The starting design is a nanobody modelled against a DUF3489 domain-containing protein from Brevundimonas, with its framework lying along a loop of the target and its CDRs reaching the neighboring helices. The target sequence may represent just one domain of that protein. Every structure and binding outcome here comes from computation, and none has been measured.

Target: MTNTTTTLTAVTTDTVPRVSKLDLLSGLLKASDGATMKQMMDATGWQPHSVRGAMAGALRKRGLKIASNRIDGVRRWSLSQDGAAR

Starting design: QVQLAESGGGLVQAGGSLRLSCAASGRTDSILFLGWFRQAPGKERDFVAGIYRYLDTMYYADSVKGRFTITRDNYKNTLYLQMDSLKPEDTAVYYCKGETIYSGGGGRPSVWGQGTLVTVSS

The predicted pose of the binder on its target:
Amino acid sequence: MTNTTTTLTAVTTDTVPRVSKLDLLSGLLKASDGATMKQMMDATGWQPHSVRGAMAGALRKRGLKIASNRIDGVRRWSLSQDGAAR
Amino acid sequence: QVQLAESGGGLVQAGGSLRLSCAASGRTDSILFLGWFRQAPGKERDFVAGIYRYLDTMYYADSVKGRFTITRDNYKNTLYLQMDSLKPEDTAVYYCKGETIYSGGGGRPSVWGQGTLVTVSS
Repeated sequence: MTNTTTTLTAVTTDTVPRVSKLDLLSGLLKASDGATMKQMMDATGWQPHSVRGAMAGALRKRGLKIASNRIDGVRRWSLSQDGAAR
Repeated sequence: QVQLAESGGGLVQAGGSLRLSCAASGRTDSILFLGWFRQAPGKERDFVAGIYRYLDTMYYADSVKGRFTITRDNYKNTLYLQMDSLKPEDTAVYYCKGETIYSGGGGRPSVWGQGTLVTVSS
């Protein structure tokens, strides 16, 4: 019996570790000042409706409680300040 | 409009340590990802370690876990790579890479430093 060694060549490139755009939005929303729609669009490359959809759906499924306020006519989104553990 | 400058490379004996620095300048508030890559002689450029601005998780290649550590100095806009227990196979040119926010021209742009040589002799 002959043992055959098969060498698989993995092509390794300058690939940045995979991180989902939902992860990036989560981090932005945790920032002390929260995030504007433009900031969230800049981080993801998404249109506003996609950002809003993620906040209403996928991010809520991840347990994020998101609120918004208008400051000087600009809406900012952030994690709500509720005192109960989730 | 982001520039990256690496420093700290040099010659070190196996088992030794080095600390690399990646200093970012320009529009550093636009950086979403900052990380280290390396290219050994005759090989492709490989990911080493990195971090996303808004995330707490530090990412490491399996080959360096437990030996290399990244830390960030937000005051100096600098990412450090502490390399301990160095081996000859760690010999490479080490590059800092930044990825910035999406611009109006499409995808997420990236920028590279010029590289710093690390030589680990036995």

Numbering is sequential along each chain, not by an antibody scheme. On the binder, framework residues Phe37, Arg45, Phe47 and Trp112, with Phe33 of CDR1 and Lys97 and Glu99 of CDR3, hold the target's loop from Asp14 to Pro17. Tyr52, Tyr54, Leu55 and Tyr59 of CDR2 extend the interface across the target's Pro17 and Val19 to a helix bearing Leu24, Gly27 and Leu28. Leu32 of CDR1 and Ile101 and Tyr102 of CDR3 meet the target from Asp42 to Gly45. Each variant is built on the working design, the best so far, and compared with it.

In simulations of the complex, the Tyr52Asn variant is predicted to bind far less favorably than the starting design. Tyr52 hydrogen-bonds to the backbone of the target's Pro17 and packs against its Val19 and Leu24. With asparagine, no reliable pose emerges. Asparagine can donate a hydrogen bond too, but probably lacks the reach and nonpolar surface to do both jobs.

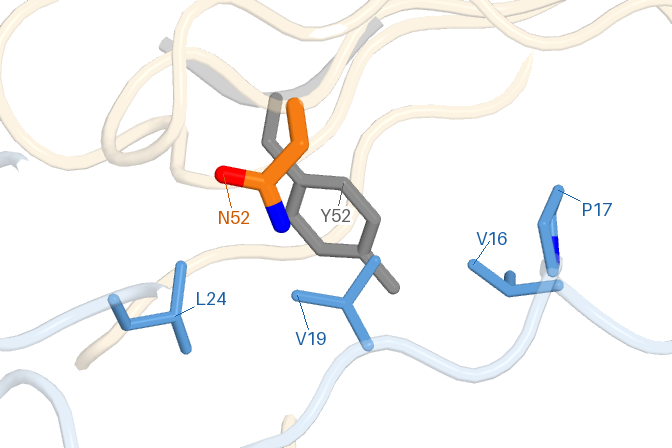
Tyr52Asn laid onto the earlier pose near the target's Val16, Pro17, Val19 and Leu24, with the old side chain gray, the new one orange and target residues blue. The close-ups each come from a single predicted structure, whose polar contacts are dashed; the description keeps to bonds found in a majority of the models.

The predicted effect of Leu55Phe + Tyr59Trp on binding is strongly detrimental. Both original residues rest on the target's Val19, and Tyr59 also covers its Pro17. The variant has no dependable placement. Enlarging both side chains may crowd this patch, though neither swap can be blamed individually.

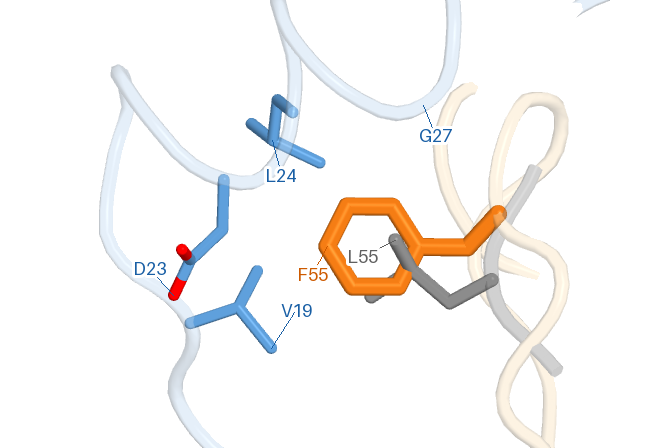
Leu55Phe beside the target's Val19, Asp23, Leu24 and Gly27.

Consider Tyr54Trp + Ile101Leu. The predicted affinity for the target is raised. Trp54 retains the tyrosine's contacts with the target's Gly27 and Leu28 and adds Ala43. Leu101 stays on the target's Asp42 and also reaches Ala43, which the binder's Leu32 gives up. Glycine and alanine leave room on a helix surface, and a broad indole ring plausibly fills it well. The swaps share the credit, and both enter the working design.

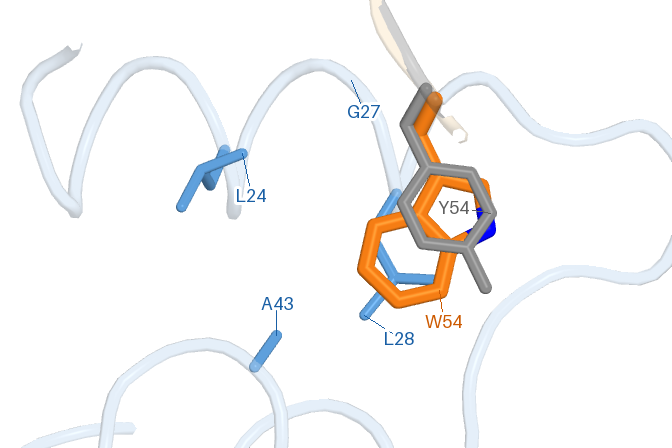
Tyr54Trp with the target's Leu24, Gly27, Leu28 and Ala43.

In simulations, the Leu32Ile variant is predicted to bind less favorably than the working design. Leu32 now sits against the target's Leu24, whereas isoleucine only grazes Leu24 and Ala43. The pose shifts, and the binder's Leu55 loses the target's Leu24 as well. The isomers are similarly hydrophobic, so shape is the likely issue: isoleucine branches closer to the backbone.

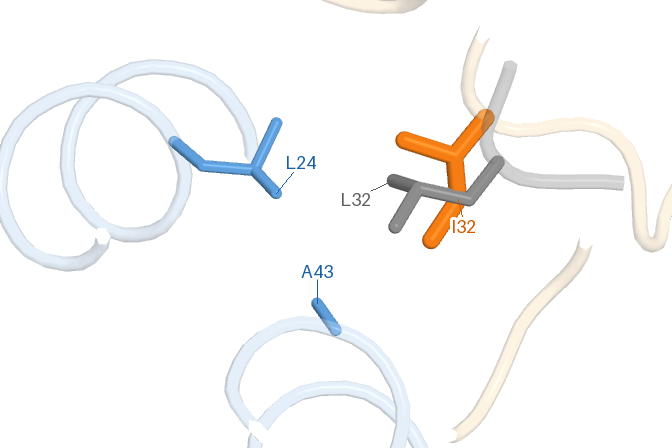
Leu32Ile near the target's Leu24 and Ala43.

The computed effect of Arg108Thr + Ser110Arg, both in CDR3, is detrimental. Arg108 only brushes the target's Leu24 and Ala43, and threonine makes no lasting contact. Position 110, previously free of steady contact, now just reaches the target's Asp14, while the binder's Tyr102 gains a hydrogen bond to the target's Lys21. These marginal changes do not explain the loss.

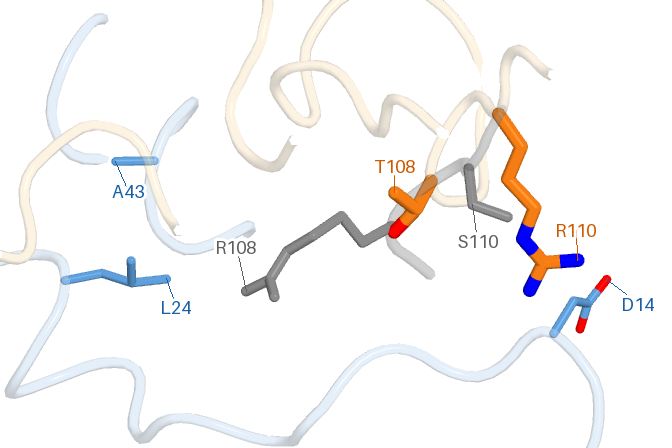
Arg108Thr + Ser110Arg with the target's Asp14, Leu24 and Ala43.

Consider Trp54Met + Tyr102Glu. The modelled affinity is sharply lowered, and no convincing pose remains. Methionine replaces the flat ring over the target's Gly27, Leu28 and Ala43 with a thin, flexible chain. Tyr102 makes a backbone-to-backbone hydrogen bond with the target's Asp42 and lies along Asp42 to Gly45, so glutamate would bring like charges together. Either change could be responsible.

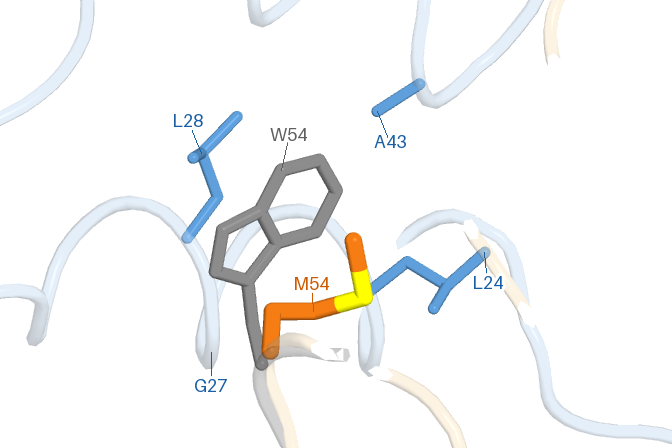
Trp54Met laid onto the earlier pose, with the target's Leu24, Gly27, Leu28 and Ala43.

In the modelled complex, the Tyr102Trp + Arg108Trp variant is expected to bind less favorably than the working design. Trp102 keeps the backbone bond to the target's Asp42, but its packing shrinks to Gly45 alone. Trp108 settles onto the target's Leu24. Elsewhere, the binder's Arg45 and Phe47 gain backbone bonds to the target's Asp14 and Thr13, respectively, and Tyr52 reaches the target's Val16. The lost packing at 102 may outweigh these gains, but the pair leaves that open.

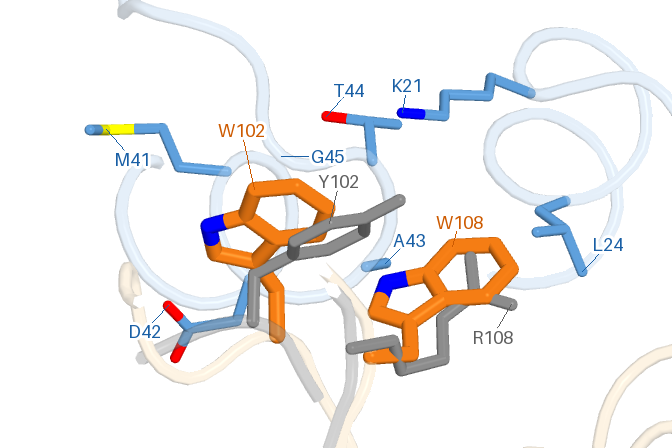
Tyr102Trp + Arg108Trp with the target's Lys21, Leu24 and Met41 through Gly45.

The predicted effect of Ser103Val on binding is roughly neutral. Neither side chain at this CDR3 position holds a steady contact with the target, although the pose moves. The added nonpolar surface apparently has nothing to cover, and serine stays.

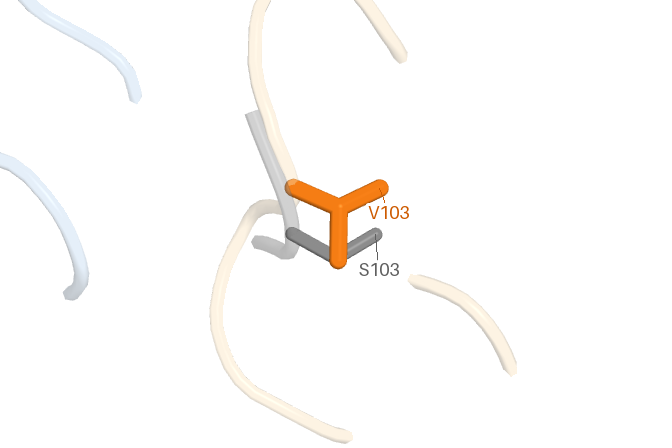
Ser103Val, with no target residue close enough to be drawn.

Consider Phe33Leu + Glu99Gln. The computed affinity is lowered. Phe33 spans the target's Val16 and Pro17, but leucine keeps only Val16, and Gln99 loses the glutamate's contact with that valine. A new hydrogen bond from the binder's Arg108 to the target's Ala43 backbone does not compensate. Aromatic rings stack well on proline, so losing that pairing may contribute.

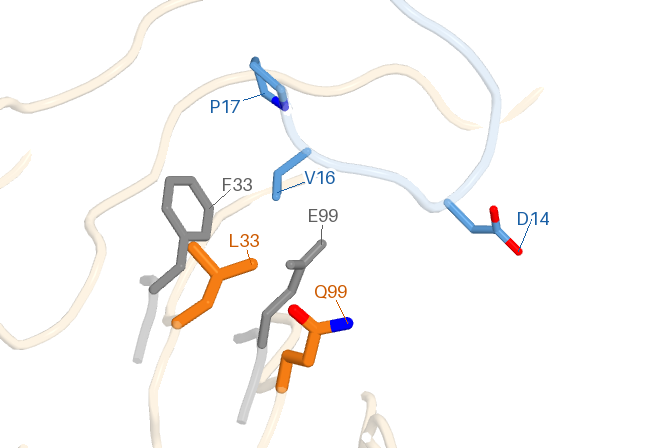
Phe33Leu + Glu99Gln beside the target's Asp14, Val16 and Pro17.

In simulations, the Glu99Phe + Leu101His variant is predicted to bind much less favorably than the working design. Phe99 still touches the target's Val16, and His101 keeps its Asp42 but loses Ala43. The changes spread: the binder's Trp54 also leaves the target's Ala43, while Phe37 loses its packing on the target's Asp14 and Lys97 its hydrogen bond to that residue's backbone. Together, the new rings seem to loosen both the loop and helix contacts.

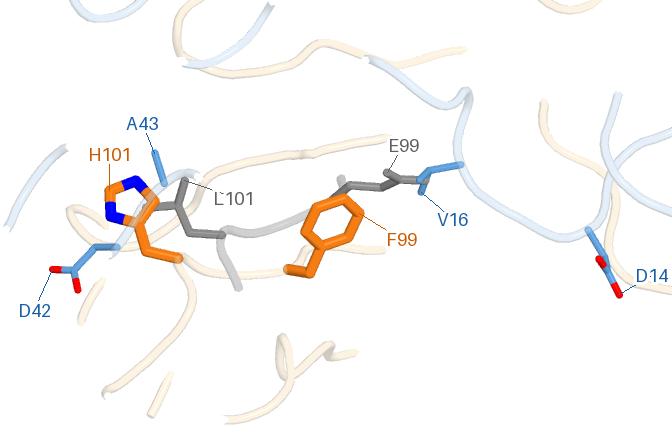
Glu99Phe + Leu101His with the target's Asp14, Val16, Asp42 and Ala43.

The modelled effect of Trp54Asp + Tyr59Phe is severely detrimental, leaving no trustworthy pose. Aspartate puts a small, charged group where tryptophan covers the target's nonpolar Gly27, Leu28 and Ala43. Phe59 merely removes the hydroxyl from a ring resting on the target's Pro17 and Val19. Chemistry makes aspartate the likelier cause, but the pair cannot establish that.

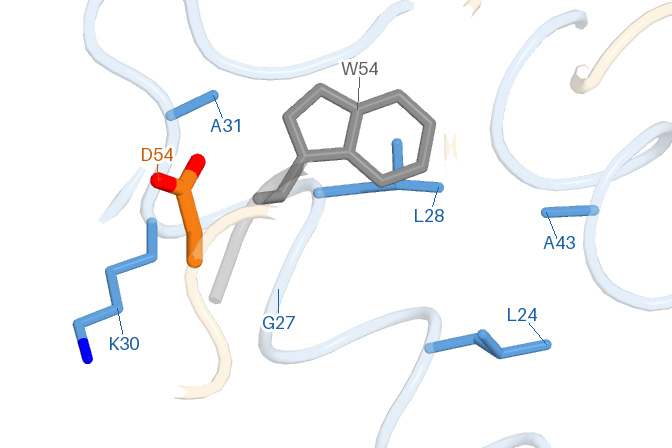
Trp54Asp near the target's Leu24, Gly27, Leu28, Lys30, Ala31 and Ala43.

Consider Leu55Ile. The predicted affinity is neither appreciably raised nor lowered. Isoleucine preserves the leucine's contacts with the target's Val19 and Leu24 and adds Asp23. Unlike position 32, this site seems to accept either branching pattern at the same size and hydrophobicity. The working design keeps leucine.

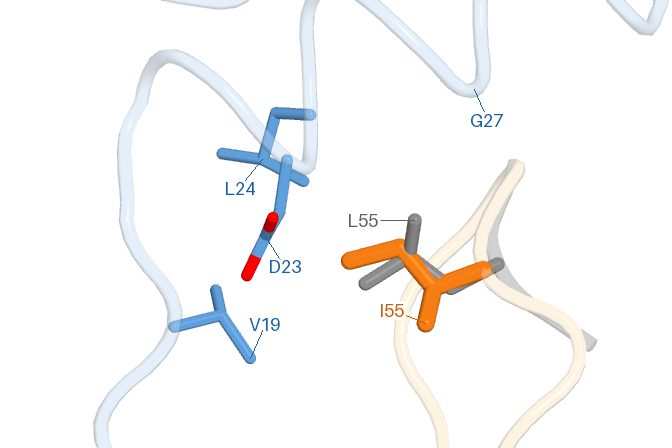
Leu55Ile beside the target's Val19, Asp23, Leu24 and Gly27.

In the modelled complex, the Phe33Leu + Lys97Arg variant is expected to bind less favorably than the working design. Leu33 again misses the target's Pro17. Lys97 hydrogen-bonds to the target's Asp14 backbone and packs on its Val16, but arginine sustains neither contact. As the pose shifts, the binder's Glu99 and Trp112 lose the target's Val16 and Asp14, respectively. Keeping the charge does not preserve the geometry here, although the swaps' contributions cannot be separated.

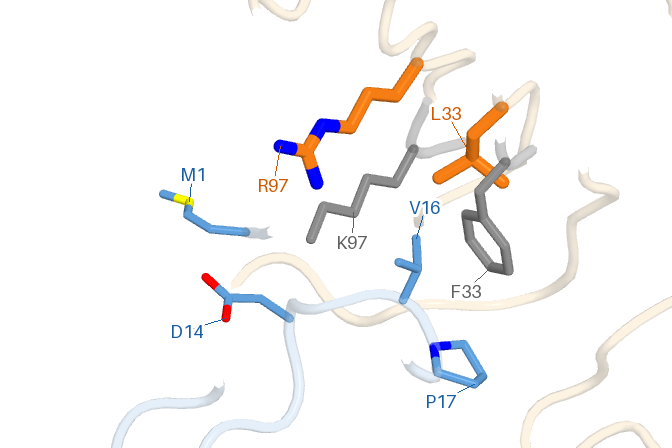
Lys97Arg + Phe33Leu with the target's Met1, Asp14, Val16 and Pro17.

The computed effect of Thr100Gly on binding is favorable. Neither residue makes steady contact with the target. The pose shifts, the binder's Leu55 leaves the target's Val19, and Trp54 now also reaches the target's Ala31. The contacts do not clearly account for the gain, but glycine allows backbone angles that threonine resists and may let CDR3 settle more comfortably. Gly100 joins Trp54 and Leu101 in the working design.

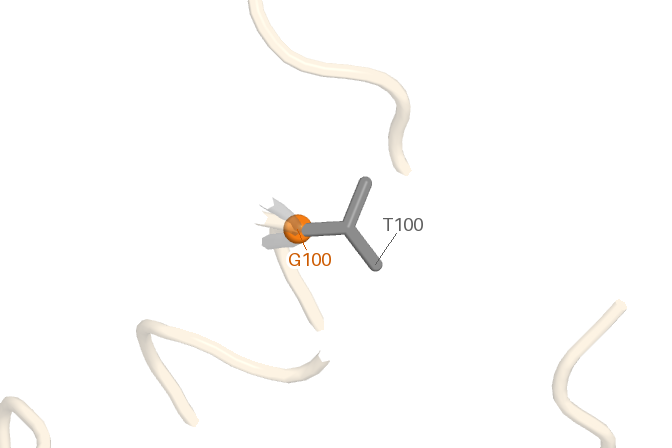
Thr100Gly, with no target residue near enough to be shown.

Consider Trp54Tyr + Leu101Gln. The predicted affinity is greatly lowered. Tyrosine retains the target's Gly27, Leu28 and Ala43 but falls short of Ala31. Gln101 touches the target's Asp42 as leucine does, and the binder's Leu55 regains the target's Val19. A smaller ring and a more polar side chain may both cost nonpolar burial, though the modest contact changes hardly explain so large a drop.

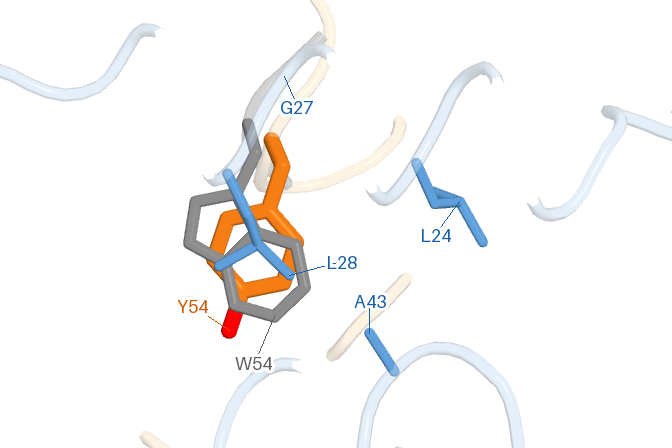
Trp54Tyr, with the old binder laid onto the new pose, near the target's Leu24, Gly27, Leu28 and Ala43.

In simulations, the Leu32Glu + Phe33Tyr variant is predicted to bind far less favorably than the working design, and its placement is uncertain. Glutamate introduces a charge where leucine meets the target's Leu24, and tyrosine adds a hydroxyl to the ring on its Val16 and Pro17. Burying polar groups without partners is costly, which could apply to either swap.

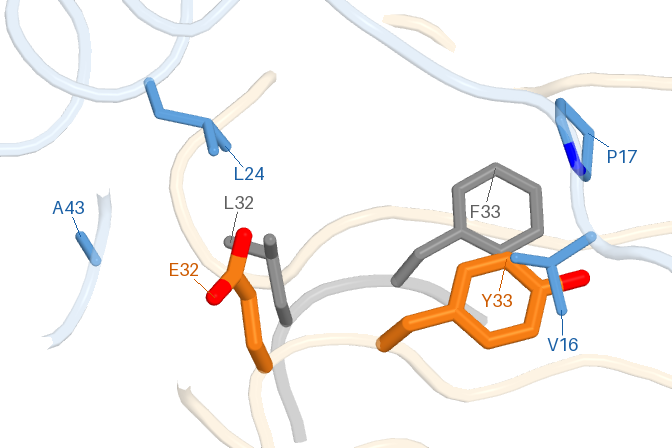
Phe33Tyr + Leu32Glu with the target's Val16, Pro17, Leu24 and Ala43.

The predicted effect of Leu55Asp + Tyr102Leu is heavily detrimental, again without a reliable pose. Aspartate replaces a hydrophobic contact with the target's Leu24 and would lie near its acidic Asp23. Leucine removes the ring that rests on the target's Asp42 and Gly45. Both changes are plausible causes.

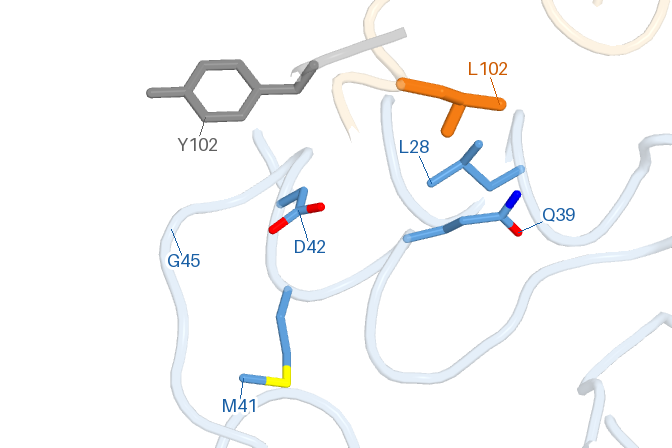
Tyr102Leu near the target's Leu28, Gln39, Met41, Asp42 and Gly45.

Consider Trp54Ile. The modelled affinity is steeply lowered. Isoleucine touches the target's Leu24 and Leu28 but gives up Gly27, Ala31 and Ala43. The binder's Leu55 and Tyr59 regain the target's Val19, and Leu101 its Ala43, without rescuing the result. This swap isolates position 54 and suggests that hydrophobicity is not enough: the site appears to need a broad ring.

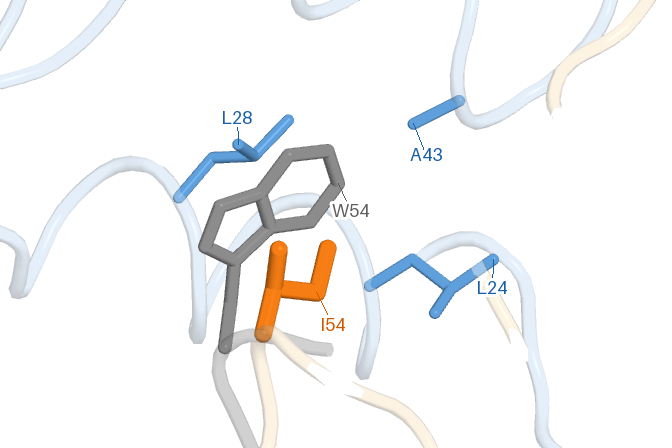
Trp54Ile, with the old binder laid onto the new pose, beside the target's Leu24, Leu28 and Ala43.

In simulations, the Arg108Tyr variant is predicted to bind much less favorably than the working design. Where arginine barely reaches the target's Leu24, tyrosine packs on its Ala43 and hydrogen-bonds to that residue's backbone and to Lys21. The pose shifts, and the binder's Leu55 regains the target's Val19. These gains leave the loss unexplained, a reminder that added contacts need not improve predicted binding.

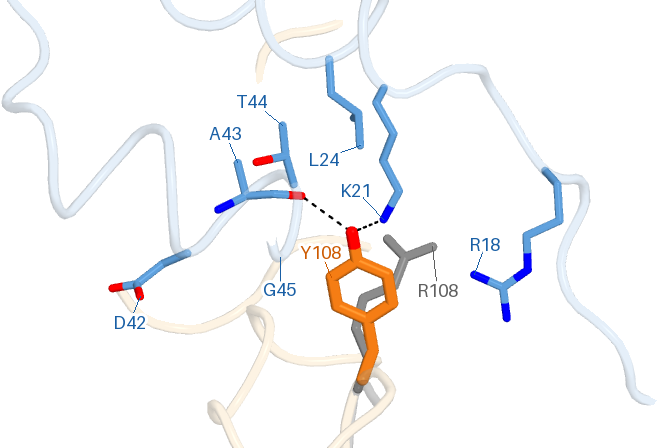
Arg108Tyr with the target's Arg18, Lys21, Leu24 and Asp42 through Gly45.

The best design overall carries Tyr54Trp + Thr100Gly + Ile101Leu. It is predicted to bind far more favorably than the starting design, with moderate confidence in the modelled interface.

Final design: QVQLAESGGGLVQAGGSLRLSCAASGRTDSILFLGWFRQAPGKERDFVAGIYRWLDTMYYADSVKGRFTITRDNYKNTLYLQMDSLKPEDTAVYYCKGEGLYSGGGGRPSVWGQGTLVTVSS

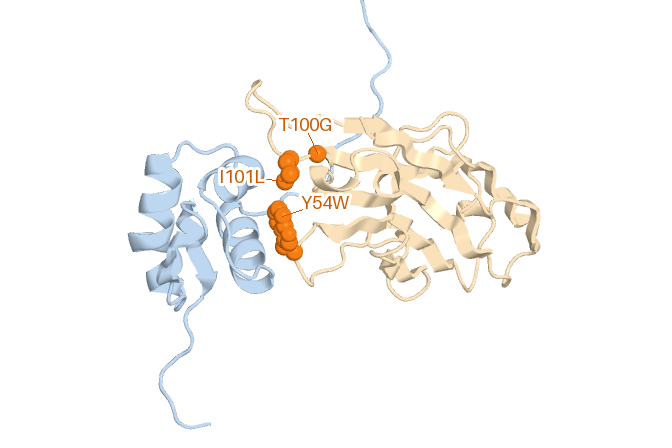
The whole final complex, with the target pale blue, the binder pale orange and side chains that differ from the start as orange spheres.

The predictions favor a binder that grips the target's loop while covering its nonpolar helix surface. The clearest preferences are Trp54, spread across the target's Gly27, Leu28, Ala31 and Ala43, and Tyr52, linking the target's Pro17 backbone to Val19 and Leu24. Against the target's Leu24, they favor leucine at binder position 32 and accept leucine or isoleucine at 55. In CDR3, they favor glycine at 100.

Evidence from paired swaps is less direct, but supports keeping Phe33, Tyr59, Lys97 and Glu99 on the target's loop, and Leu101 and Tyr102 at its Asp42. The binder's Phe37, Phe47 and Trp112 also line the loop, and Arg45 forms a salt bridge with the target's Asp14 in the final model, though none of these is varied. The predictions argue against smaller residues at 52 or 54, acidic groups on the nonpolar patches, and replacing Arg108 merely because it makes little contact.